# Side-chain replacements in a minibinder against a Desulfovibrio anti-sigma factor antagonist

The target is an anti-sigma factor antagonist from Desulfovibrio.

Target sequence: MFDLQAELYNKIIILRLTGDILLADVVEFNQQMKNHIAAPDIAQVVVDLSRAGRMDNAGLGVLVSTSTKLQGRGRRLILLCPAPHVAQLLKDAEVEGFFPTYESEEELKGYIPDAAE

Starting binder sequence: SEKEIFEEILEELKEIVKEEGLDVEDPRTEFHITFILFLGELNKKWGEKRLRKFLELAKEGKSSMEIIKELAEL

Predicted structure:
């Protein structure tokens, strides 16, 4: 069970994830991600994983699928503060190339100057 | 339950992949099998096509990134 709270900063959406993304959650998680990326005025999509609970390969599949959809717009899904277990999943599956990854919001702001305003 | 059905299908796919000579203990292989099943559920279009494509690309030594891009297009 998870919660995904959207925060909009100009053309950047930050999706704050709390709770677990396991097999039972992936249909709902995918639908919410799909809805958030469908907005035509969003230039960048960030998933904040700093408070994320457990995640398995099914949850990772949603993130990968979301990033492949964003690649049609010349973007990739940005990950913020992935916990060590999520970082390990990415490394083990060798899918790190789907995700620009930042360890703090300060680091993220340096990458996306428009987020400051 | 849907969790039990998903897990049963996942194990069946693992057996097929193992019979084709791939290492099902490889985390890359485990992710791709899960991803195939995930795409099938989301698209309500489960089919042998993604599994065959995965087996072809994995045996050719393609990267995880390449395989995922091909599977997502199907």

All structures and effects on binding described here are computed, not measured.

(1) The first round makes the replacement R28N in binder helix 2, where the arginine lies against target A93 and forms a salt bridge with target E94. The change is predicted to be very damaging, and the starting design is retained. The variant cannot be placed reliably on the target, possibly because the short, neutral asparagine cannot supply that charge pair.

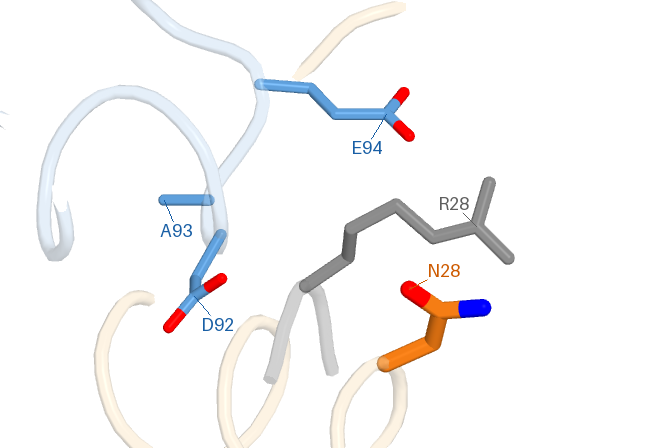
R28N overlaid on the earlier pose near target D92, A93 and E94, with the old side chain in gray, the new one in orange and target residues in blue. Dashes in these pictures mark polar contacts in a single prediction; some don't hold up in repeat predictions, and the text doesn't count them.

(2) E30L replaces a helix 2 glutamate that only grazes target N57. The variant ranks far higher and becomes the best design so far. The leucine rests on target A58, while binder E2 gains target V27 and Q31 and binder F6 gains target V26. Binder P27 and R28 lose their packing against target D92 to E94. The benefit may come from removing a charge at the interface, from the added nonpolar contact, or from both.

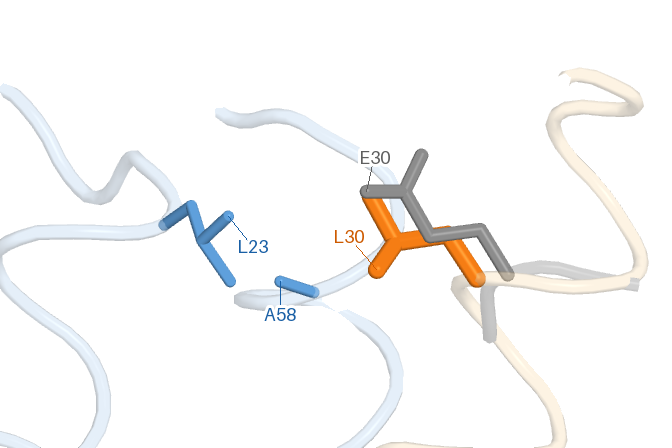
E30L beside target L23 and A58, with the old binder overlaid on the new pose.

(3) T34V alters a helix 2 threonine in contact with target A58. It is computed to be highly unfavorable and is dropped. No dependable binding arrangement emerges. Valine is close to threonine in size, with a methyl in place of the hydroxyl, and the contacts do not explain so large an effect.

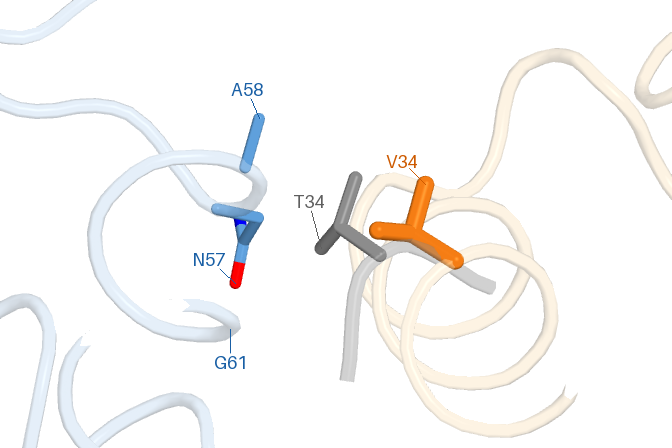
T34V overlaid on the earlier pose, with target N57, A58 and G61.

(4) This round combines L10Y, E41L and M65Q. Binder L10 touches target L23, binder E41 brushes target K34 and K69, and binder M65 meets target F98. The combination ranks far below the best design so far. The binder shifts: its Y10 has no lasting contact, its L41 meets target V27, and its Q65 stays on target F98. A leucine in the loop may draw the binder toward a different nonpolar patch, but no single replacement can be blamed.

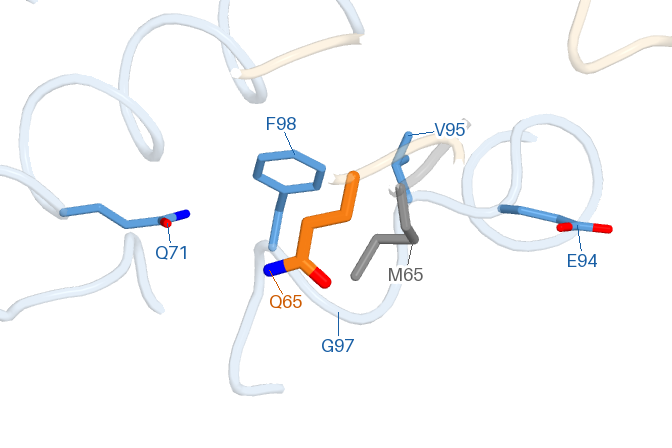
M65Q with target E94, V95, G97 and F98.

(5) F38L changes a helix 2 residue whose ring sits among target V26, V27, N30 and V62, and whose backbone hydrogen-bonds to target K69. By the model, the variant is less likely to bind, and it is set aside. Leucine keeps target V26, N30 and V62 but loses V27 and the hydrogen bond. The smaller side chain probably fills this mostly nonpolar site less completely.

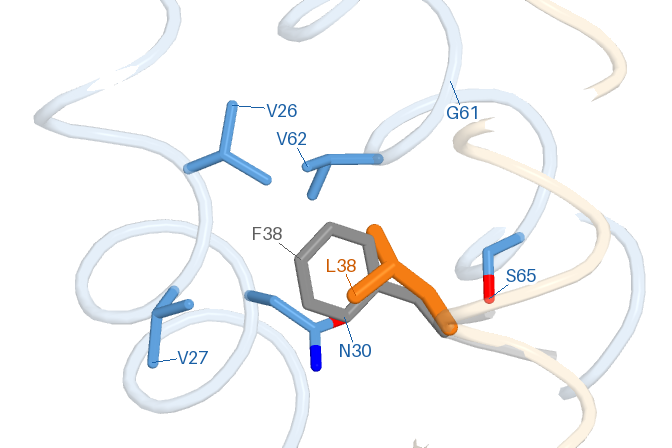
F38L among target V26, V27, N30 and V62.

(6) F31L replaces the helix 2 phenylalanine surrounded by target N57, L60, G61, V64 and V95. The predicted damage is severe, so the phenylalanine stays. The model finds no convincing placement for the variant. Target G61, having no side chain, plausibly leaves a hollow that a flat ring covers better than a branched leucine.

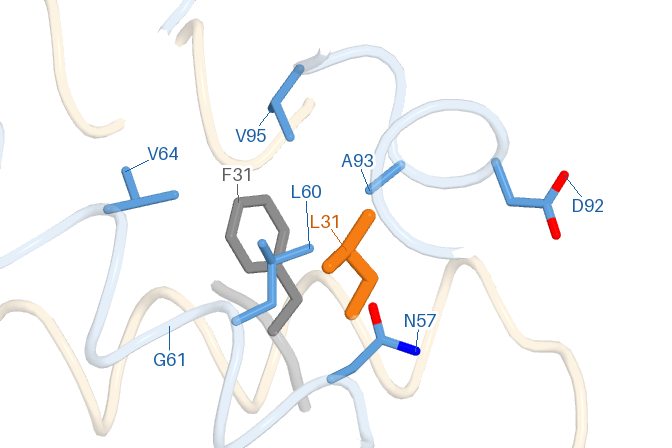
F31L overlaid on the earlier pose, among target N57, L60, G61, V64 and V95.

(7) E2L, F35Y and M65G are made together. Binder E2 contacts target V27 and hydrogen-bonds to target Q31, binder F35 covers target V64 and S65, and binder M65 touches target F98. The result ranks far worse and is discarded. Binder L2 has no stable partner and binder G65 hardly reaches target F98, while the tyrosine lies on target G61, V64 and S65. Lost contacts and the poor helix propensity of glycine could both contribute, though the effects are not separated.

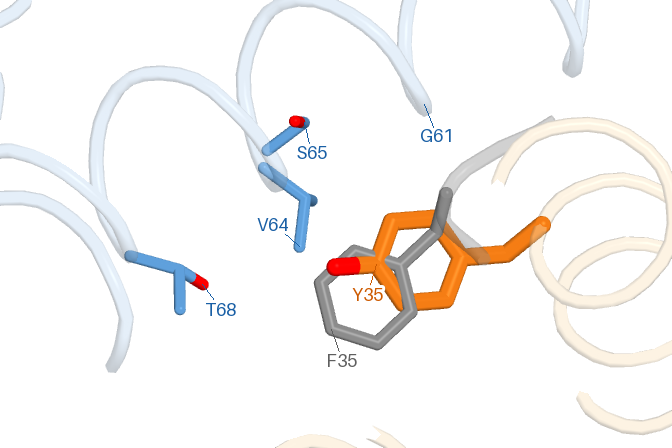
F35Y with target G61, V64, S65 and T68.

(8) The replacements are K3Q, F31Y and L39I. Binder K3 skims target A24 and V27, binder F31 occupies the site around target L60 and G61, and binder L39 touches target T68. This set is computed to be strongly unfavorable and is not kept. The complex is too uncertain to give contacts. Burying a tyrosine hydroxyl in a largely nonpolar site is one possible cause, but the other changes may share the cost.

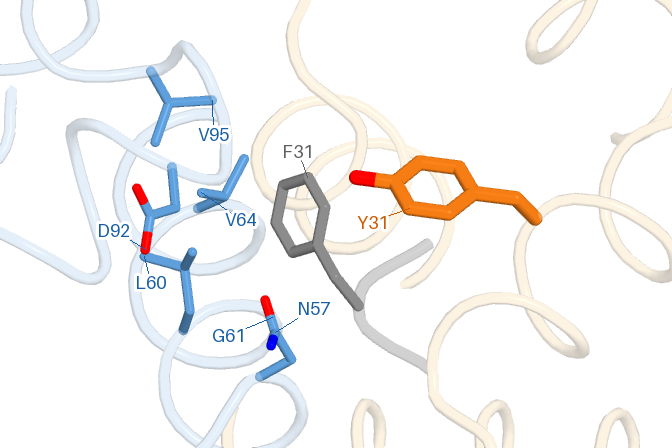
F31Y overlaid on the earlier pose, among target N57, L60, G61, V64 and V95.

(9) L30Q puts a neutral amide in place of the leucine resting on target A58. It is predicted to be tolerated, with essentially no change in rank, and leucine is retained. The glutamine hydrogen-bonds to target N57, and binder T34 gains a hydrogen bond to the backbone of target A58. Since leucine and glutamine serve about equally, the gain in round 2 probably owes more to removing the negative charge than to adding hydrophobicity.

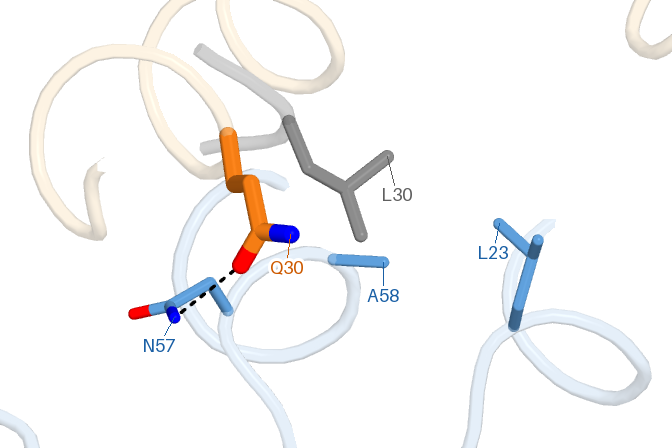
L30Q with target L23, N57 and A58.

(10) F35Y, E41D and S64N are combined. Binder F35 covers target V64 and S65, binder E41 brushes target K34 and K69, and binder S64 touches target E94 and hydrogen-bonds to the backbone of target A93. The set is predicted to be advantageous and is carried forward as the best design so far. The tyrosine also reaches target T68, the aspartate forms salt bridges with both target lysines, and the asparagine keeps the backbone bond but not the contact with target E94. Binder T34 gains target G61. The salt bridges are a plausible source of the gain, although no replacement is tested alone.

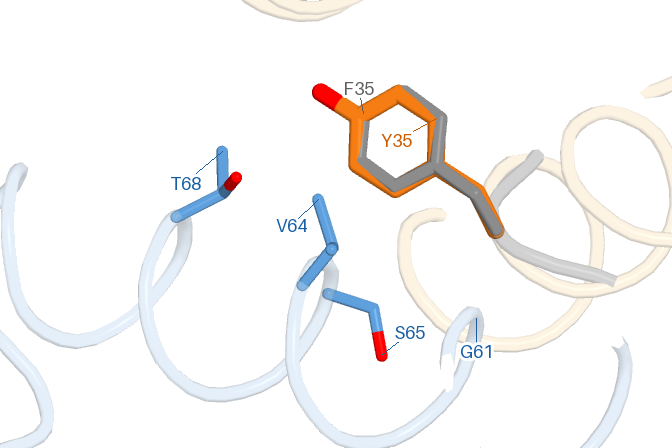
F35Y beside target G61, V64, S65 and T68.

(11) This round makes E11S, T34V and K45E. Binder E11 and K45 have no persistent target contacts, and binder T34 lies against target A58 and G61. The variant ranks about level with the best design so far and is not adopted. Valine keeps the threonine's partners, the other new residues stay off the target, and binder L39 loses target K69. The contrast with round 3 suggests that the effect of valine depends on the surrounding binder sequence.

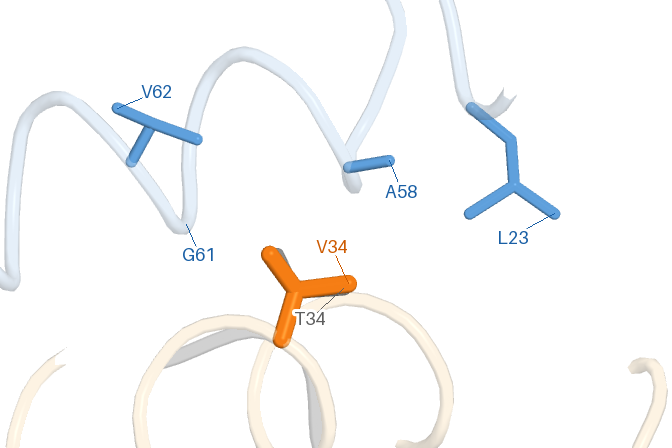
T34V with target L23, A58, G61 and V62.

(12) K3E, F38A and D41I replace the lysine skimming target A24 and V27, the ring among target V26, V27, N30 and V62, and the aspartate paired with target K34 and K69. By the model, this variant is far less likely to bind, and it is dropped. The binder moves, leaving its E3 without a partner, its A38 on target V26 alone and its I41 grazing target L23 and V27. Losing both the aromatic packing and the salt bridges probably accounts for the decline.

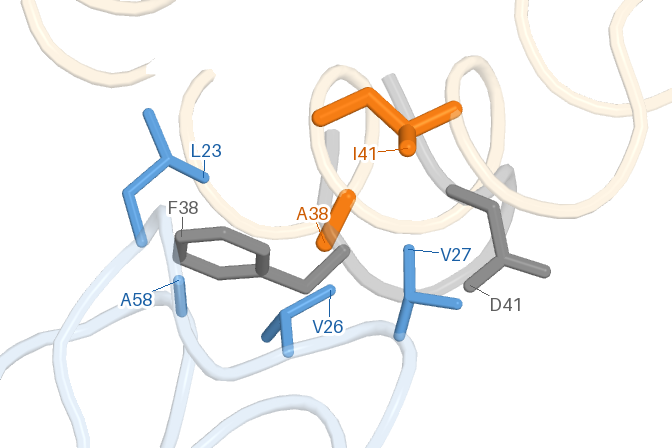
F38A and D41I near target L23, V26, V27 and A58, with the old binder overlaid on the new pose.

(13) P27S, L39N and N64W come together. Binder P27 lightly touches target N57, binder L39 lies along target T68 and K69, and binder N64 bonds to the backbone of target A93. The design ranks far lower and is rejected. The serine hydrogen-bonds to target N57, binder N39 makes a backbone hydrogen bond to target S65, and the tryptophan leans on target A93. The new bonds apparently fail to offset the lost leucine packing and asparagine bond, though the individual costs are unknown.

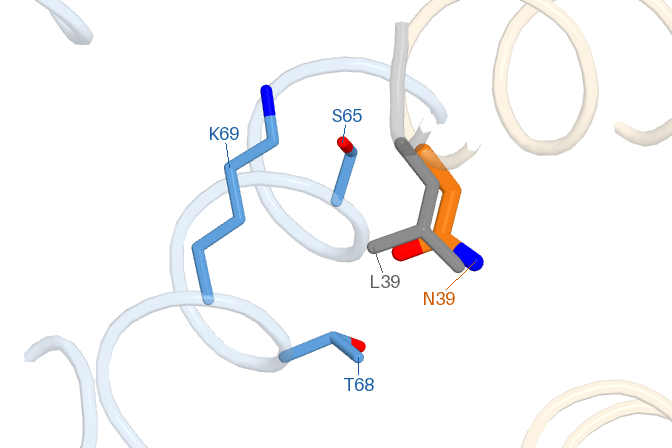
L39N with target S65, T68 and K69.

(14) L10M changes the helix 1 leucine that touches target L23. The computed effect is about neutral, and leucine stays. Methionine makes only marginal contact with target L23, and binder L39 loses target K69. Close packing at binder position 10 thus appears to matter little.

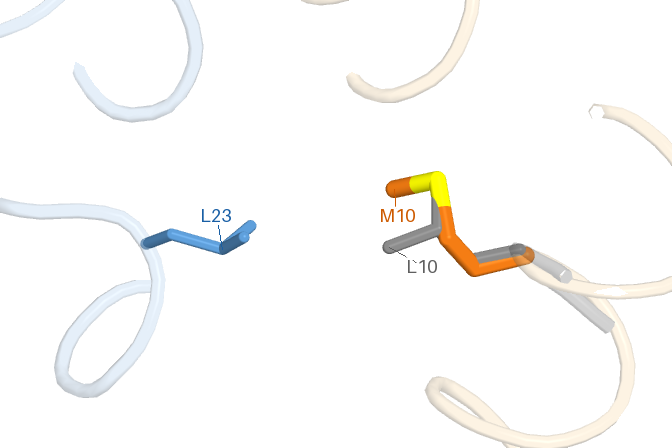
L10M beside target L23.

(15) L30W, F31H and Y35N all fall in helix 2. The old residues contact, respectively, target A58, the site around target L60 and G61, and target V64, S65 and T68. Together the replacements are predicted to be highly damaging, and none is kept. The tryptophan meets target N57. The histidine touches target L60, A93 and V95 but loses N57, G61 and V64, and the asparagine bonds to the backbone of target S65 but misses T68. Smaller, more polar residues probably cover this stretch of target helix poorly, and the bulky tryptophan may add to the cost.

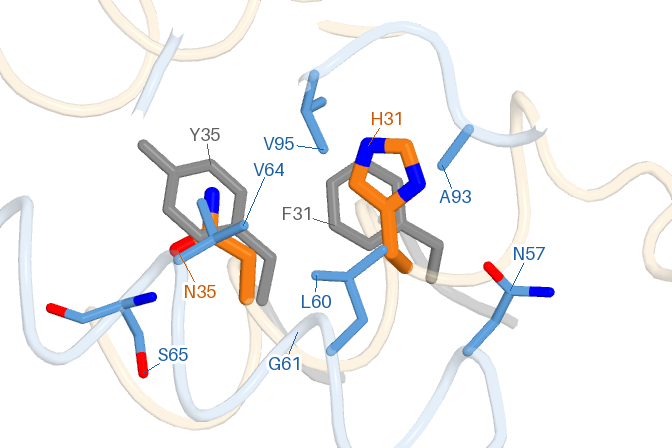
F31H and Y35N with target N57, L60, G61, V64, S65, A93 and V95.

(16) F6I replaces the helix 1 ring that spans target L23, V26 and V27. The variant ranks far worse, so phenylalanine remains. Isoleucine reaches only target V27, and binder L10 also loses target L23. A broad ring seems necessary to hold helix 1 against this nonpolar patch.

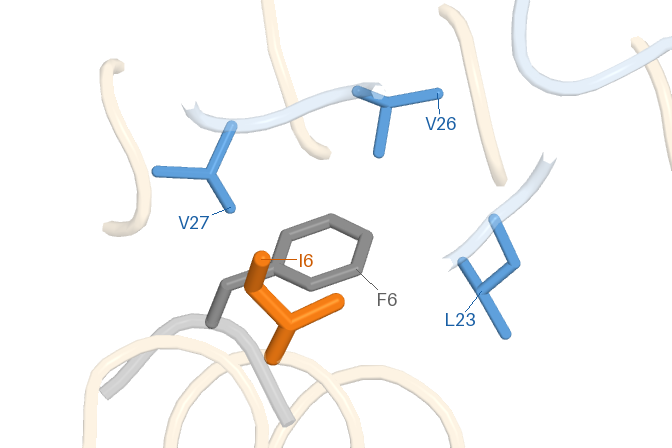
F6I with target L23, V26 and V27.

(17) L10W enlarges the binder side chain next to target L23. It is predicted to be tolerated, ranking about the same, and is not carried forward. Tryptophan keeps that contact, binder L30 gains target N57, and binder L39 loses target K69. The position appears to have room for a large ring, so size alone is unlikely to make L10Y the cause of the result in round 4.

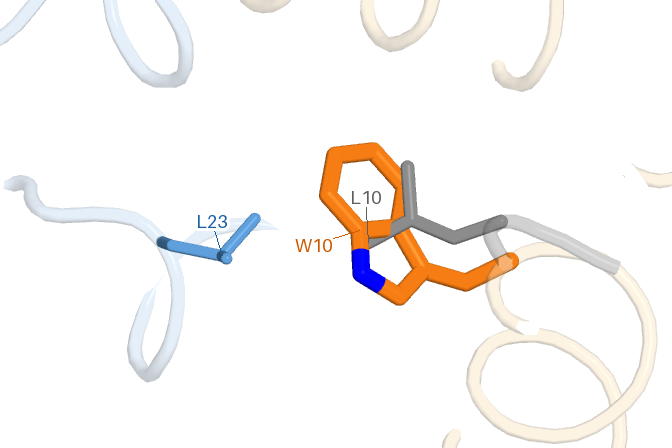
L10W beside target L23.

(18) E2F, F6D and A72V are made together. Binder E2 touches target V27, binder F6 spans target L23, V26 and V27, and binder A72 just reaches target T68. The combination is computed to be very unfavorable and is discarded. No reliable complex is obtained. A carboxylate facing the nonpolar patch is a likely cause, in line with the sensitivity seen in round 16, but it is not isolated here.

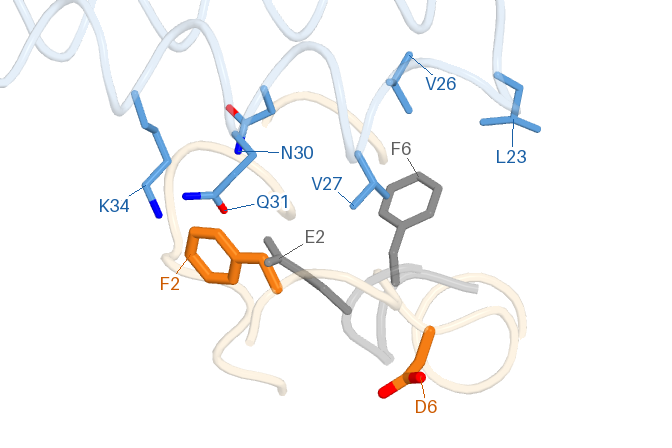
F6D and E2F overlaid on the earlier pose, near target L23, V26, V27 and Q31.

The best design overall is that of round 10, which carries E30L, F35Y, E41D and S64N. It ranks far higher than the start, and its interface is predicted with confidence.

Final binder sequence: SEKEIFEEILEELKEIVKEEGLDVEDPRTLFHITYILFLGDLNKKWGEKRLRKFLELAKEGKSNMEIIKELAEL

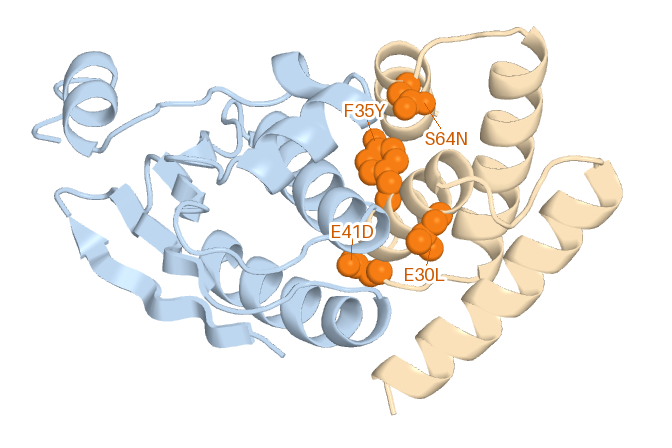
The whole final complex, with the target in pale blue, the binder in pale orange and the side chains that differ from the start as orange spheres.

The predictions favor a binder that lays aromatic rings on the nonpolar faces of the target's helices. Binder F31 covers the site around target L60, G61, V64 and V95, binder F6 covers target L23, V26 and V27, and binder F38 sits among target V26, V27, N30 and V62. An aliphatic replacement ranks lower at each, most sharply at positions 6 and 31. Binder position 30 is best left uncharged, with leucine and glutamine about equal.

Around this core, the model favors binder Y35, D41 and N64 as a set: a ring along target V64 to T68, an acid between target K34 and K69, and a hydrogen bond to the backbone of target A93. Binder L39, M65 and I68 add nonpolar contact near target T68 and F98, though none is tested alone. Binder position 10 accepts several large hydrophobic residues, and threonine is the safer choice at 34. The predictions argue against shrinking the core rings or making them polar, placing glutamate at binder position 30, and combining changes that give up nonpolar packing or the loop's acid, even when new hydrogen bonds appear.